# A minibinder against a Pelagibacteraceae adenylate kinase

A leucine in a loop of the target, flanked by an asparagine and a valine, offered the binder a hydrophobic foothold beside backbone groups available for hydrogen bonding. The target was adenylate kinase from a Pelagibacteraceae bacterium, and the binder was a 63-residue protein with three helices. All structures and changes in binding described here were computed from modelled interfaces rather than measured.

Target sequence: MNIVFFGPPGSGKGTQAKLIAKEFNISHLSTGDILREKLNEGDNLSWQLKDIMSAGNLVSDEFLNKIIADKLISKRCINGFILDGYPRTKTQSDFFLSFIKSNQTYLNFVFDFKIDFKIVEERILSRSKQEQRSDDNLGVIKIRLDKYMKETYPVSQFFSTNFDKNYFIIDADQEVSQIQKELIKIIKKGLN

Starting binder: MTEEEEDIVVKYMKRKAEKYKDKSPELTKIYLKLANNKKKLLGNFQVFLDIVDKLEEEEELKQ

Folding the sequences together gives this model.
């Protein structure tokens, strides 16, 4: 069973991805976890990632695509996966769709987490009052939300038209348990 | 990214470097290197934050 999650930073999609991965015994593929794990693997891509970060560079789409592709064909994904934080850009999306087509991988569900950005900002500001310097954090979260709208939201809308029967909008302004019940209900119904 | 947005990100990176100055030489270097490489902030900024969030979580658990 293969799933993609979309949603802005602060939407809680990562929490739900972990819960659903456990419920259905599939792999949670979080971009952060995959890259953090890659740093410790000691292979050629691990050395390249260390060099990128040490030079003060950002990870390219091409590099990220290689790391994700390796994970998708690994034994970790034998029962399927939930992708969380990938794809985020058109370049990542084009690679991913071409890759899964070439590997005869079926995408069973696309869950698109929707939430008012004001709620996300309030959540971040509430946490930052404990850590001081909240104006810097707000500025960065607004930049993250803007990049999501410019780069990732068009990808999610492309998926809504290309996987329309398997695409579902999730209201992320709900309790964790309520969202989890909704996701499980949709998945069980769609699996028949 | 606008020049104003770039300045916000640089200020944030420098504040993070100061936070970890005596806790993690690795995180301090990562944040300072990115802050000084302003022209490359147009790439996968969100992916960078995903990686450093994991490194920060691990460092906070050691404390």
């Amino acid at each position: 069973m293969n799933i993609v999650f979309f949603g802005p930073p602060g939407s809680g999609k990562g929490t739900q991805a972990k819960l659903i991965a456990k419920e259905f015994n599939i792999s949670h593929l979080s971009t952060g976890d995959i890259l953090r794990e890659k740093l410790n693997e000691g292979d050629n891509l691990s050395w390249q990632l260390k060099d990128i970060m040490s030079a003060g560079n950002l990870v390219s789409d091409e590099f990220l695509n290689k790391i994700i592709a390796d994970k998708l064909i690994s034994k970790r994904c034998i029962n399927g996966f939930i992708l969380d934080g990938y794809p985020r850009t058109k370049t990542q999306s084009d690679f991913f769709l071409s890759f899964i087509k070439s590997n005869q991988t079926y995408l069973n569900f696309v869950f698109d987490f929707k939430i008012d950005f004001k709620i996300v900002e309030e959540r971040i500001l509430s946490r930052s009052k404990q850590e001081q310097r909240s104006d810097d954090n707000l500025g960065v979260i607004k930049i993250r939300l803007d990049k999501y709208m410019k780069e990732t939201y068009p990808v999610s809308q492309f998926f809504s038209t290309n996987f329309d029967k398997n695409y579902f909008i999730i209201d992320a302004d709900q309790e964790v348990s309520q969202i989890q019940k909704e996701l499980i209900k949709i998945i069980k119904k769609g699996l028949n | 990214m606008t020049e104003e947005e770039e300045d916000i990100v640089v200020k944030y990176m420098k504040r993070k470097a100061e936070k970890y100055k005596d806790k993690s030489p690795e995180l301090t270097k990562i944040y300072l290197k990115l802050a000084n490489n302003k022209k490359k902030l147009l790439g996968n900024f969100q992916v960078f934050l995903d990686i450093v969030d994991k490194l920060e979580e691990e460092e906070e658990l050691k404390q």

That leucine, target L58, met binder L34 and F48. Binder helix 3 also lay against the target's T31 to L39 stretch and reached target R88 and R144, while helix 1 faced target D136 to I143. Each round made substitutions in the template, meaning the best binder so far, and was compared with it.

## 1. F48Y

F48Y was disfavored by the calculation. Binder F48 had rested against target L58, whereas the tyrosine lay against target M53 and N57 and hydrogen-bonded to the N57 backbone. Binder L34 also left L58, and binder N37 and N44 lost their hydrogen bonds to target N57 and D61, respectively. Accommodating the hydroxyl probably cost more around this loop than its new bond returned. The template kept F48.

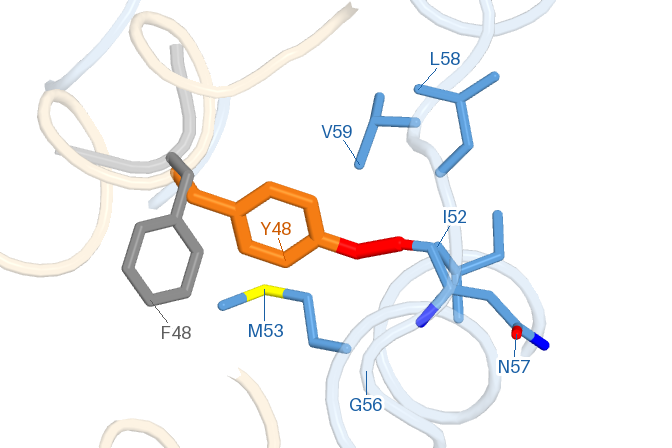
Binder F48Y near target M53, N57 and L58, with the old side chain in gray, the new one in orange and target residues in blue. Here and below, any dashes link polar atoms that lie close in one sampled model; the text counts only contacts that most of the models share.

## 2. N44D and K54R

With N44D and K54R together, predicted affinity fell sharply. The variant could not be placed reliably on the target, so its contacts were unknown. In the template, binder N44 hydrogen-bonded to target D61 and the V59 backbone, and binder K54 formed a salt bridge with target D33. Aspartate cannot donate hydrogen bonds as asparagine does and might repel D61, but the effects of the substitutions could not be separated. Both were dropped.

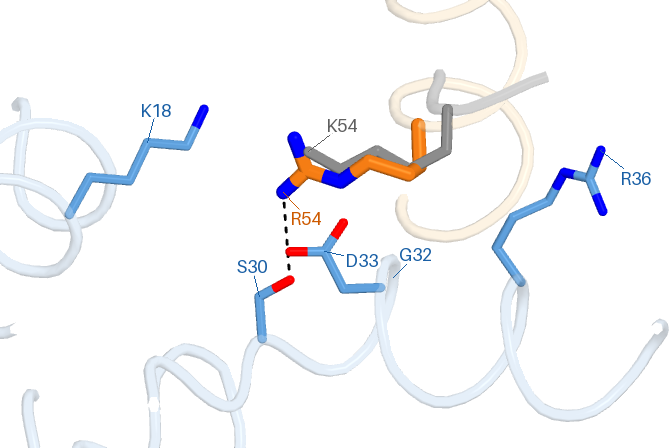
Binder K54R with target K18, G32, D33 and R36.

## 3. I51P

The calculation strongly disfavored I51P and found no trustworthy bound arrangement. Binder I51, in helix 3, had nestled against target L35, L39 and M53. Proline offers less reach into such a hydrophobic patch and lacks the backbone NH that a helix needs, so it may have disturbed both the contact and the helix. Isoleucine stayed.

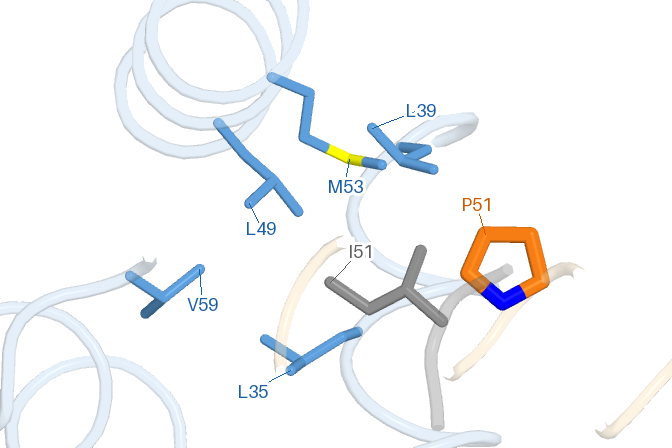
Binder I51P, laid onto the earlier design's pose, with target L35, L39, M53 and V59.

## 4. Y12W and L55W

Predicted affinity rose with Y12W and L55W. In helix 1, binder Y12 had touched target V140; tryptophan kept that contact, reached target D136 and hydrogen-bonded to target N137. In helix 3, binder L55 had only grazed target M53, while W55 lay against target R36 and L39.

The broad rings plausibly covered more surface, including the nonpolar stem of the arginine, although neither could be credited alone. Elsewhere, binder F48 gained target M53 and binder F45 lost target V140. Both tryptophans entered the template.

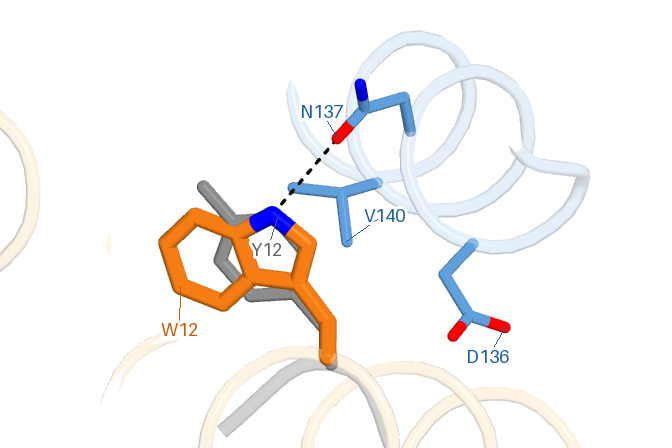
Binder Y12W with target D136, N137 and V140.

## 5. L32N and N44L

Pairing L32N with N44L brought a steep fall in predicted affinity. Binder position 32, in helix 2, made no lasting contact with the target in either form. Binder N44, in the loop before helix 3, had hydrogen-bonded to the target's V59 backbone, D61 and Q92; leucine merely leaned on target V59 and S60. Losing those bonds was a likely cause, though L32N might also have weakened the binder's fold. Neither was kept.

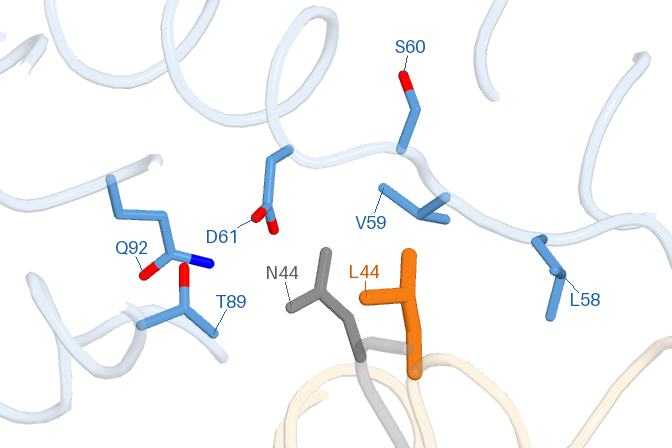
Binder N44L with target V59, S60, D61 and Q92.

## 6. V9W

V9W left predicted affinity about level. Binder V9, in helix 1, had scarcely reached target I143, whereas tryptophan spread over target V140, I143 and R144. Gains elsewhere included a salt bridge from binder E5 to target K147. However, binder K19 lost its salt bridge to target E131, and binder N44 lost a hydrogen bond to the target's V59 backbone. Gains and losses apparently cancelled, and the template retained valine.

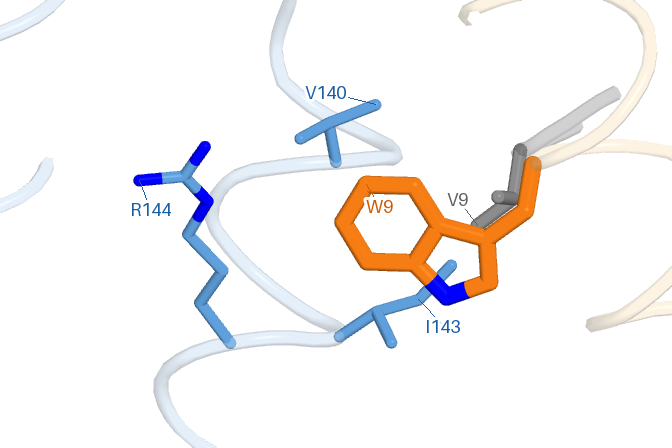
Binder V9W with target V140, I143 and R144.

## 7. N44F

N44F was heavily disfavored by the calculation. The phenyl ring sat against target L58 and V59 but replaced none of the asparagine's hydrogen bonds to the target's V59 backbone, D61 or Q92. Binder L34 and F48 both lost contact with target L58 as well. The ring seemed to deprive polar groups of a partner while displacing useful hydrophobic contacts. N44 remained.

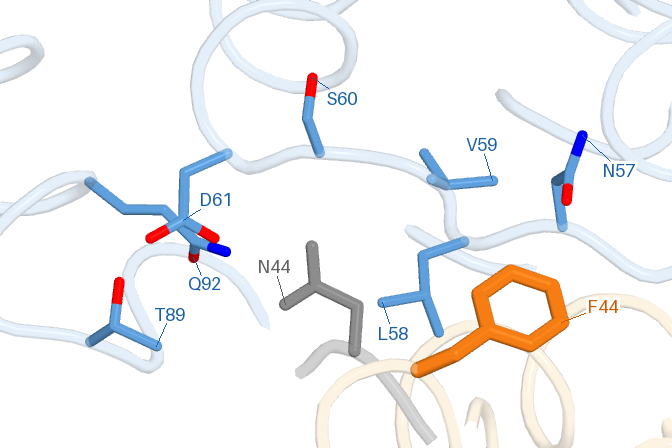
Binder N44F with target L58, V59, D61 and Q92.

## 8. N44Q

Predicted affinity fell with N44Q. Glutamine still hydrogen-bonded to target D61, and its main chain bonded to that of target V59. The side-chain bonds to the V59 backbone and target Q92 were gone, although binder F45 regained target V140. The extra methylene probably put the amide out of register, suggesting that this position depended on length as well as polarity. The substitution was discarded.

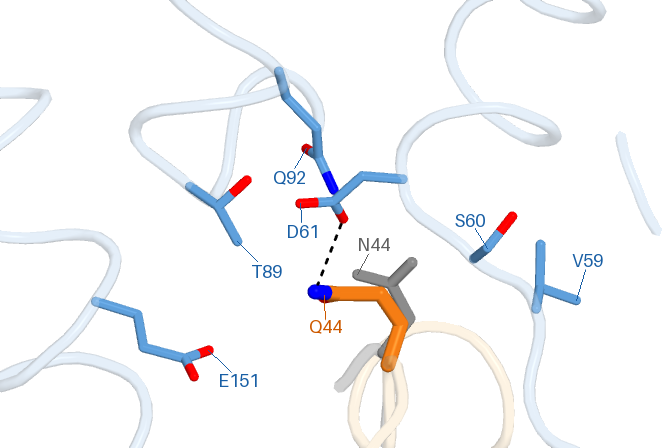
Binder N44Q with target V59, D61 and Q92.

## 9. R15F

The calculation was essentially indifferent to R15F. Binder R15, in helix 1, had formed a salt bridge with target D136, and phenylalanine touched target Q132 instead. Either the salt bridge contributed little, as is common for those exposed to water, or the ring's contact made up for it. The template kept arginine.

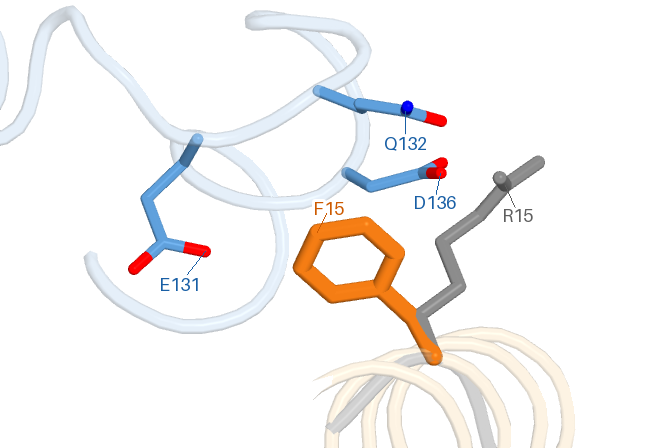
Binder R15F with target E131, Q132 and D136.

## 10. L49I

L49I was favored by the calculation. Leucine and isoleucine at this helix 3 position both lay against target R144, so the direct contact did not explain the gain. Nearby, binder L41 picked up target L58 and binder F45 regained target V140. Moving the side chain's branch closer to the backbone may have helped its neighbors settle onto these hydrophobic residues. I49 joined the tryptophans in the template.

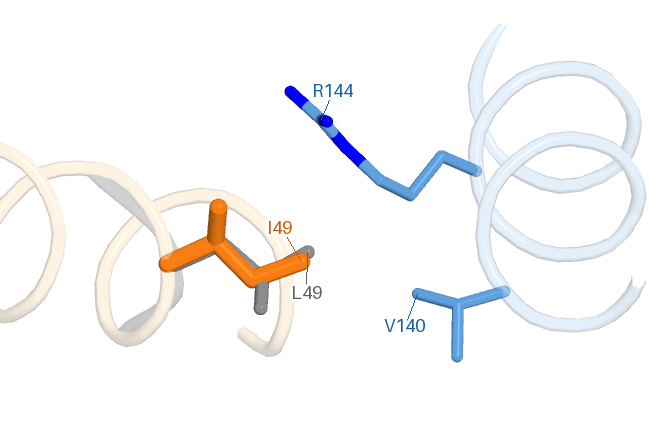
Binder L49I with target V140 and R144.

## 11. I8K

I8K lowered predicted affinity. Binder I8, in helix 1, had fitted against target G139 and I143, while lysine only brushed target D136, G139 and V140. Glycine leaves room on a helix surface for a branched hydrophobic group, and a flexible, charged chain probably filled that space less well. A new hydrogen bond from binder R15 to target N137 did not compensate, and I8 was retained.

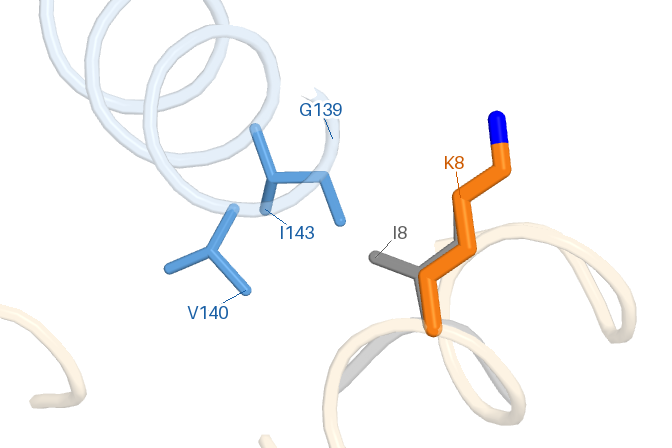
Binder I8K with target G139, V140 and I143.

## 12. F45E

Predicted affinity dropped steeply with F45E. Binder F45, early in helix 3, had lain against target V140 and K147. Glutamate formed a salt bridge with K147 but gave up V140, and the binder moved on the target. Binder W12 and R15 gained hydrogen bonds to target N137, while binder I8 lost target I143 and binder L34 lost target L58. The ring apparently helped seat the binder in a way that a charge pair could not. The template was unchanged.

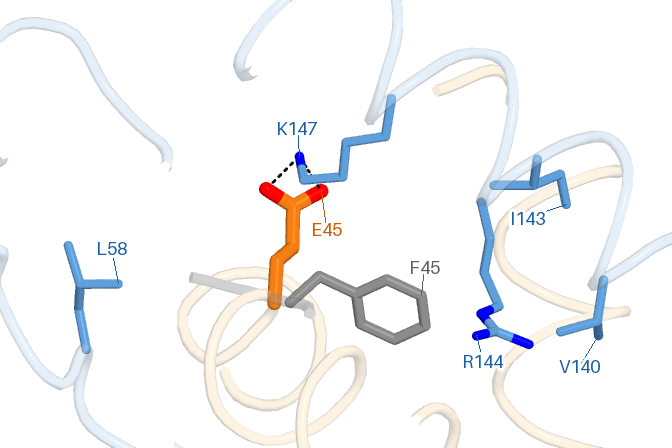
Binder F45E with target V140, R144 and K147.

## 13. K33L

The calculation disfavored K33L. Binder K33, in helix 2, had made only glancing contact with target M53, S54 and G56, and leucine settled against S54. Meanwhile, binder N37 lost its hydrogen bonds to target G56 and N57, and binder N44 lost its main-chain bond to target V59. Closer contact here may have upset the fit along the target loop, though which loss mattered was unclear. Lysine stayed.

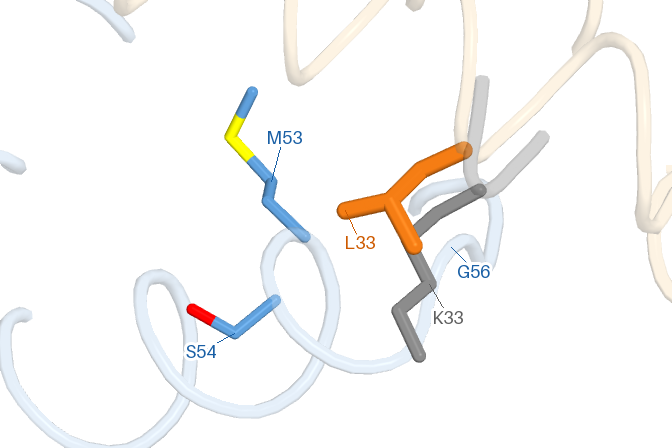
Binder K33L with target M53, S54 and G56.

## 14. I8K and K11E

Combined, I8K and K11E were disfavored by the calculation. Lysine again failed to reproduce binder I8's fit against target G139 and I143, only skimming target V140 and I143. Binder position 11, also in helix 1, had no persistent target partner before or after. Binder L41 lost target L58, and binder F45 took up target R144 as binder I49 left it. Given round 11, I8K could have accounted for the decline. The pair was dropped.

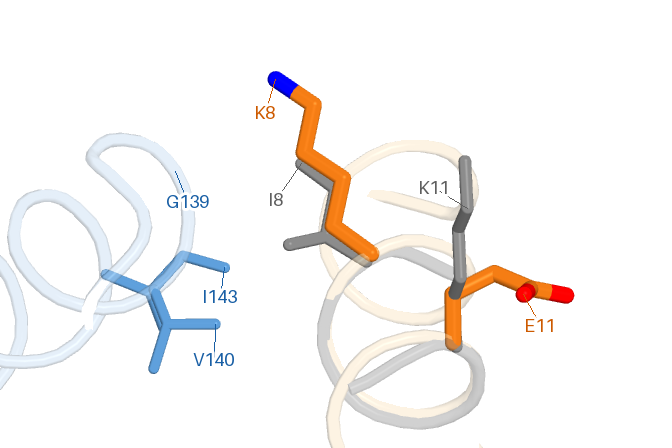
Binder I8K and K11E, with target G139, V140 and I143.

## 15. K11E

On its own, K11E made no appreciable difference to predicted affinity. Neither lysine nor glutamate engaged the target consistently, which probably explained why reversing the charge was tolerated. This further pointed to I8K as the cause of the previous decline. The template kept K11.

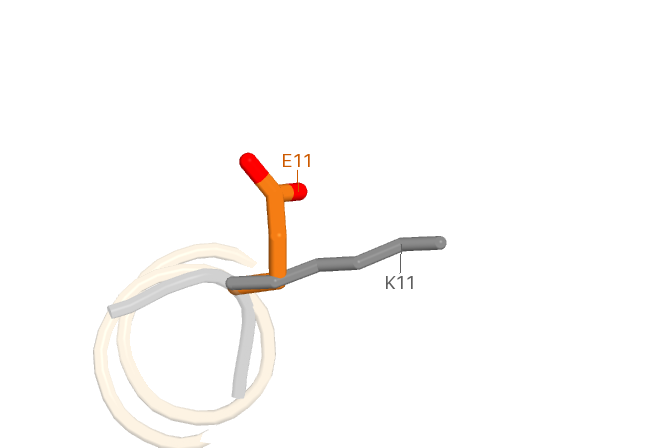
Binder K11E, with no target residue close enough to be drawn.

## 16. E60A

Predicted affinity held steady with E60A. Binder position 60, toward the end of helix 3, formed no regular target contact with either side chain. Alanine suits helices and removed no interaction with the target, so a neutral result was plausible. It was not carried forward.

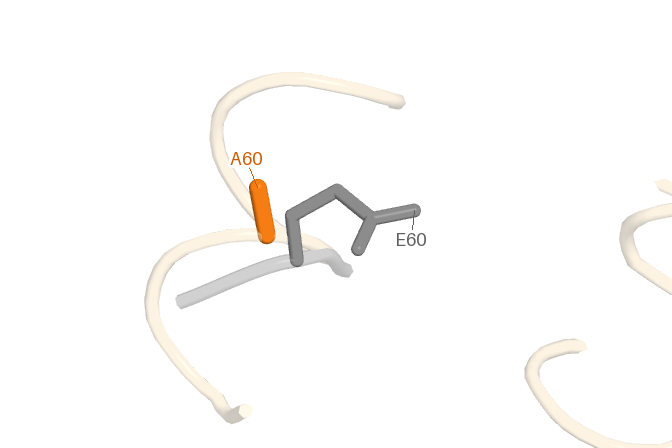
Binder E60A, with no target residue near enough to be shown.

## 17. N37H

N37H was neither favored nor disfavored by the calculation. Binder N37, in the loop after helix 2, had hydrogen-bonded to target N57 and the G56 backbone, whereas histidine just grazed G56. Binder K33 gained contact with target S54, A55 and G56, perhaps offsetting the loss. The N37 bonds therefore seemed replaceable, but the template stayed as it was.

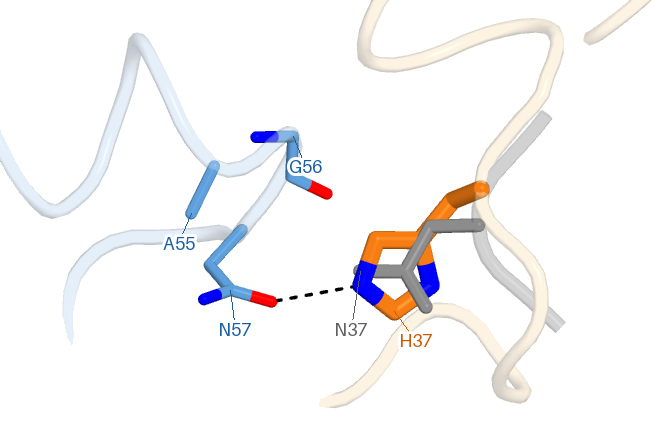
Binder N37H with target A55, G56 and N57.

## The final design

The best design was the template from round 10, carrying Y12W, L49I and L55W. The calculation favored it strongly over the starting binder and modelled its interface with confidence.

Final binder: MTEEEEDIVVKWMKRKAEKYKDKSPELTKIYLKLANNKKKLLGNFQVFIDIVDKWEEEEELKQ

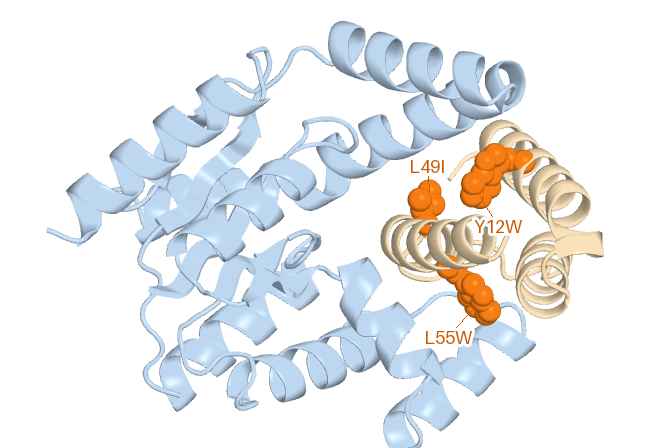
The whole final complex, with the target in pale blue, the binder in pale orange and the side chains that differ from the start as orange spheres.

## What this target wants from a binder

At the target loop, the predictions favored asparagine at binder position 44, a short amide able to bond to the target's V59 backbone, D61 and Q92. Beside it they favored nonpolar cover for target L58, supplied by binder L34, L41 and F48.

On the target helices, the favored design used branched hydrophobic residues: binder I8 against target G139 and I143, I49 against target R144, and I51 against target L35 and M53. Aromatic rings added breadth, with binder F45 on target V140 and K147, W12 on target D136 and V140, and W55 on target R36 and L39. The tryptophans were supported only as a pair. Binder D50, K54 and E58 formed salt bridges with target R88, D33 and R36, respectively, though their individual worth was not established.

Binder positions 9, 11, 15, 37 and 60 tolerated the substitutions tried. The predictions argued against charge at binder positions 8 and 45, a longer or hydrophobic side chain at 44, tyrosine at 48, proline at 51 and leucine at 33. Overall, they favored adding hydrophobic contact where it left the N44 hydrogen bonds and the cover over target L58 intact.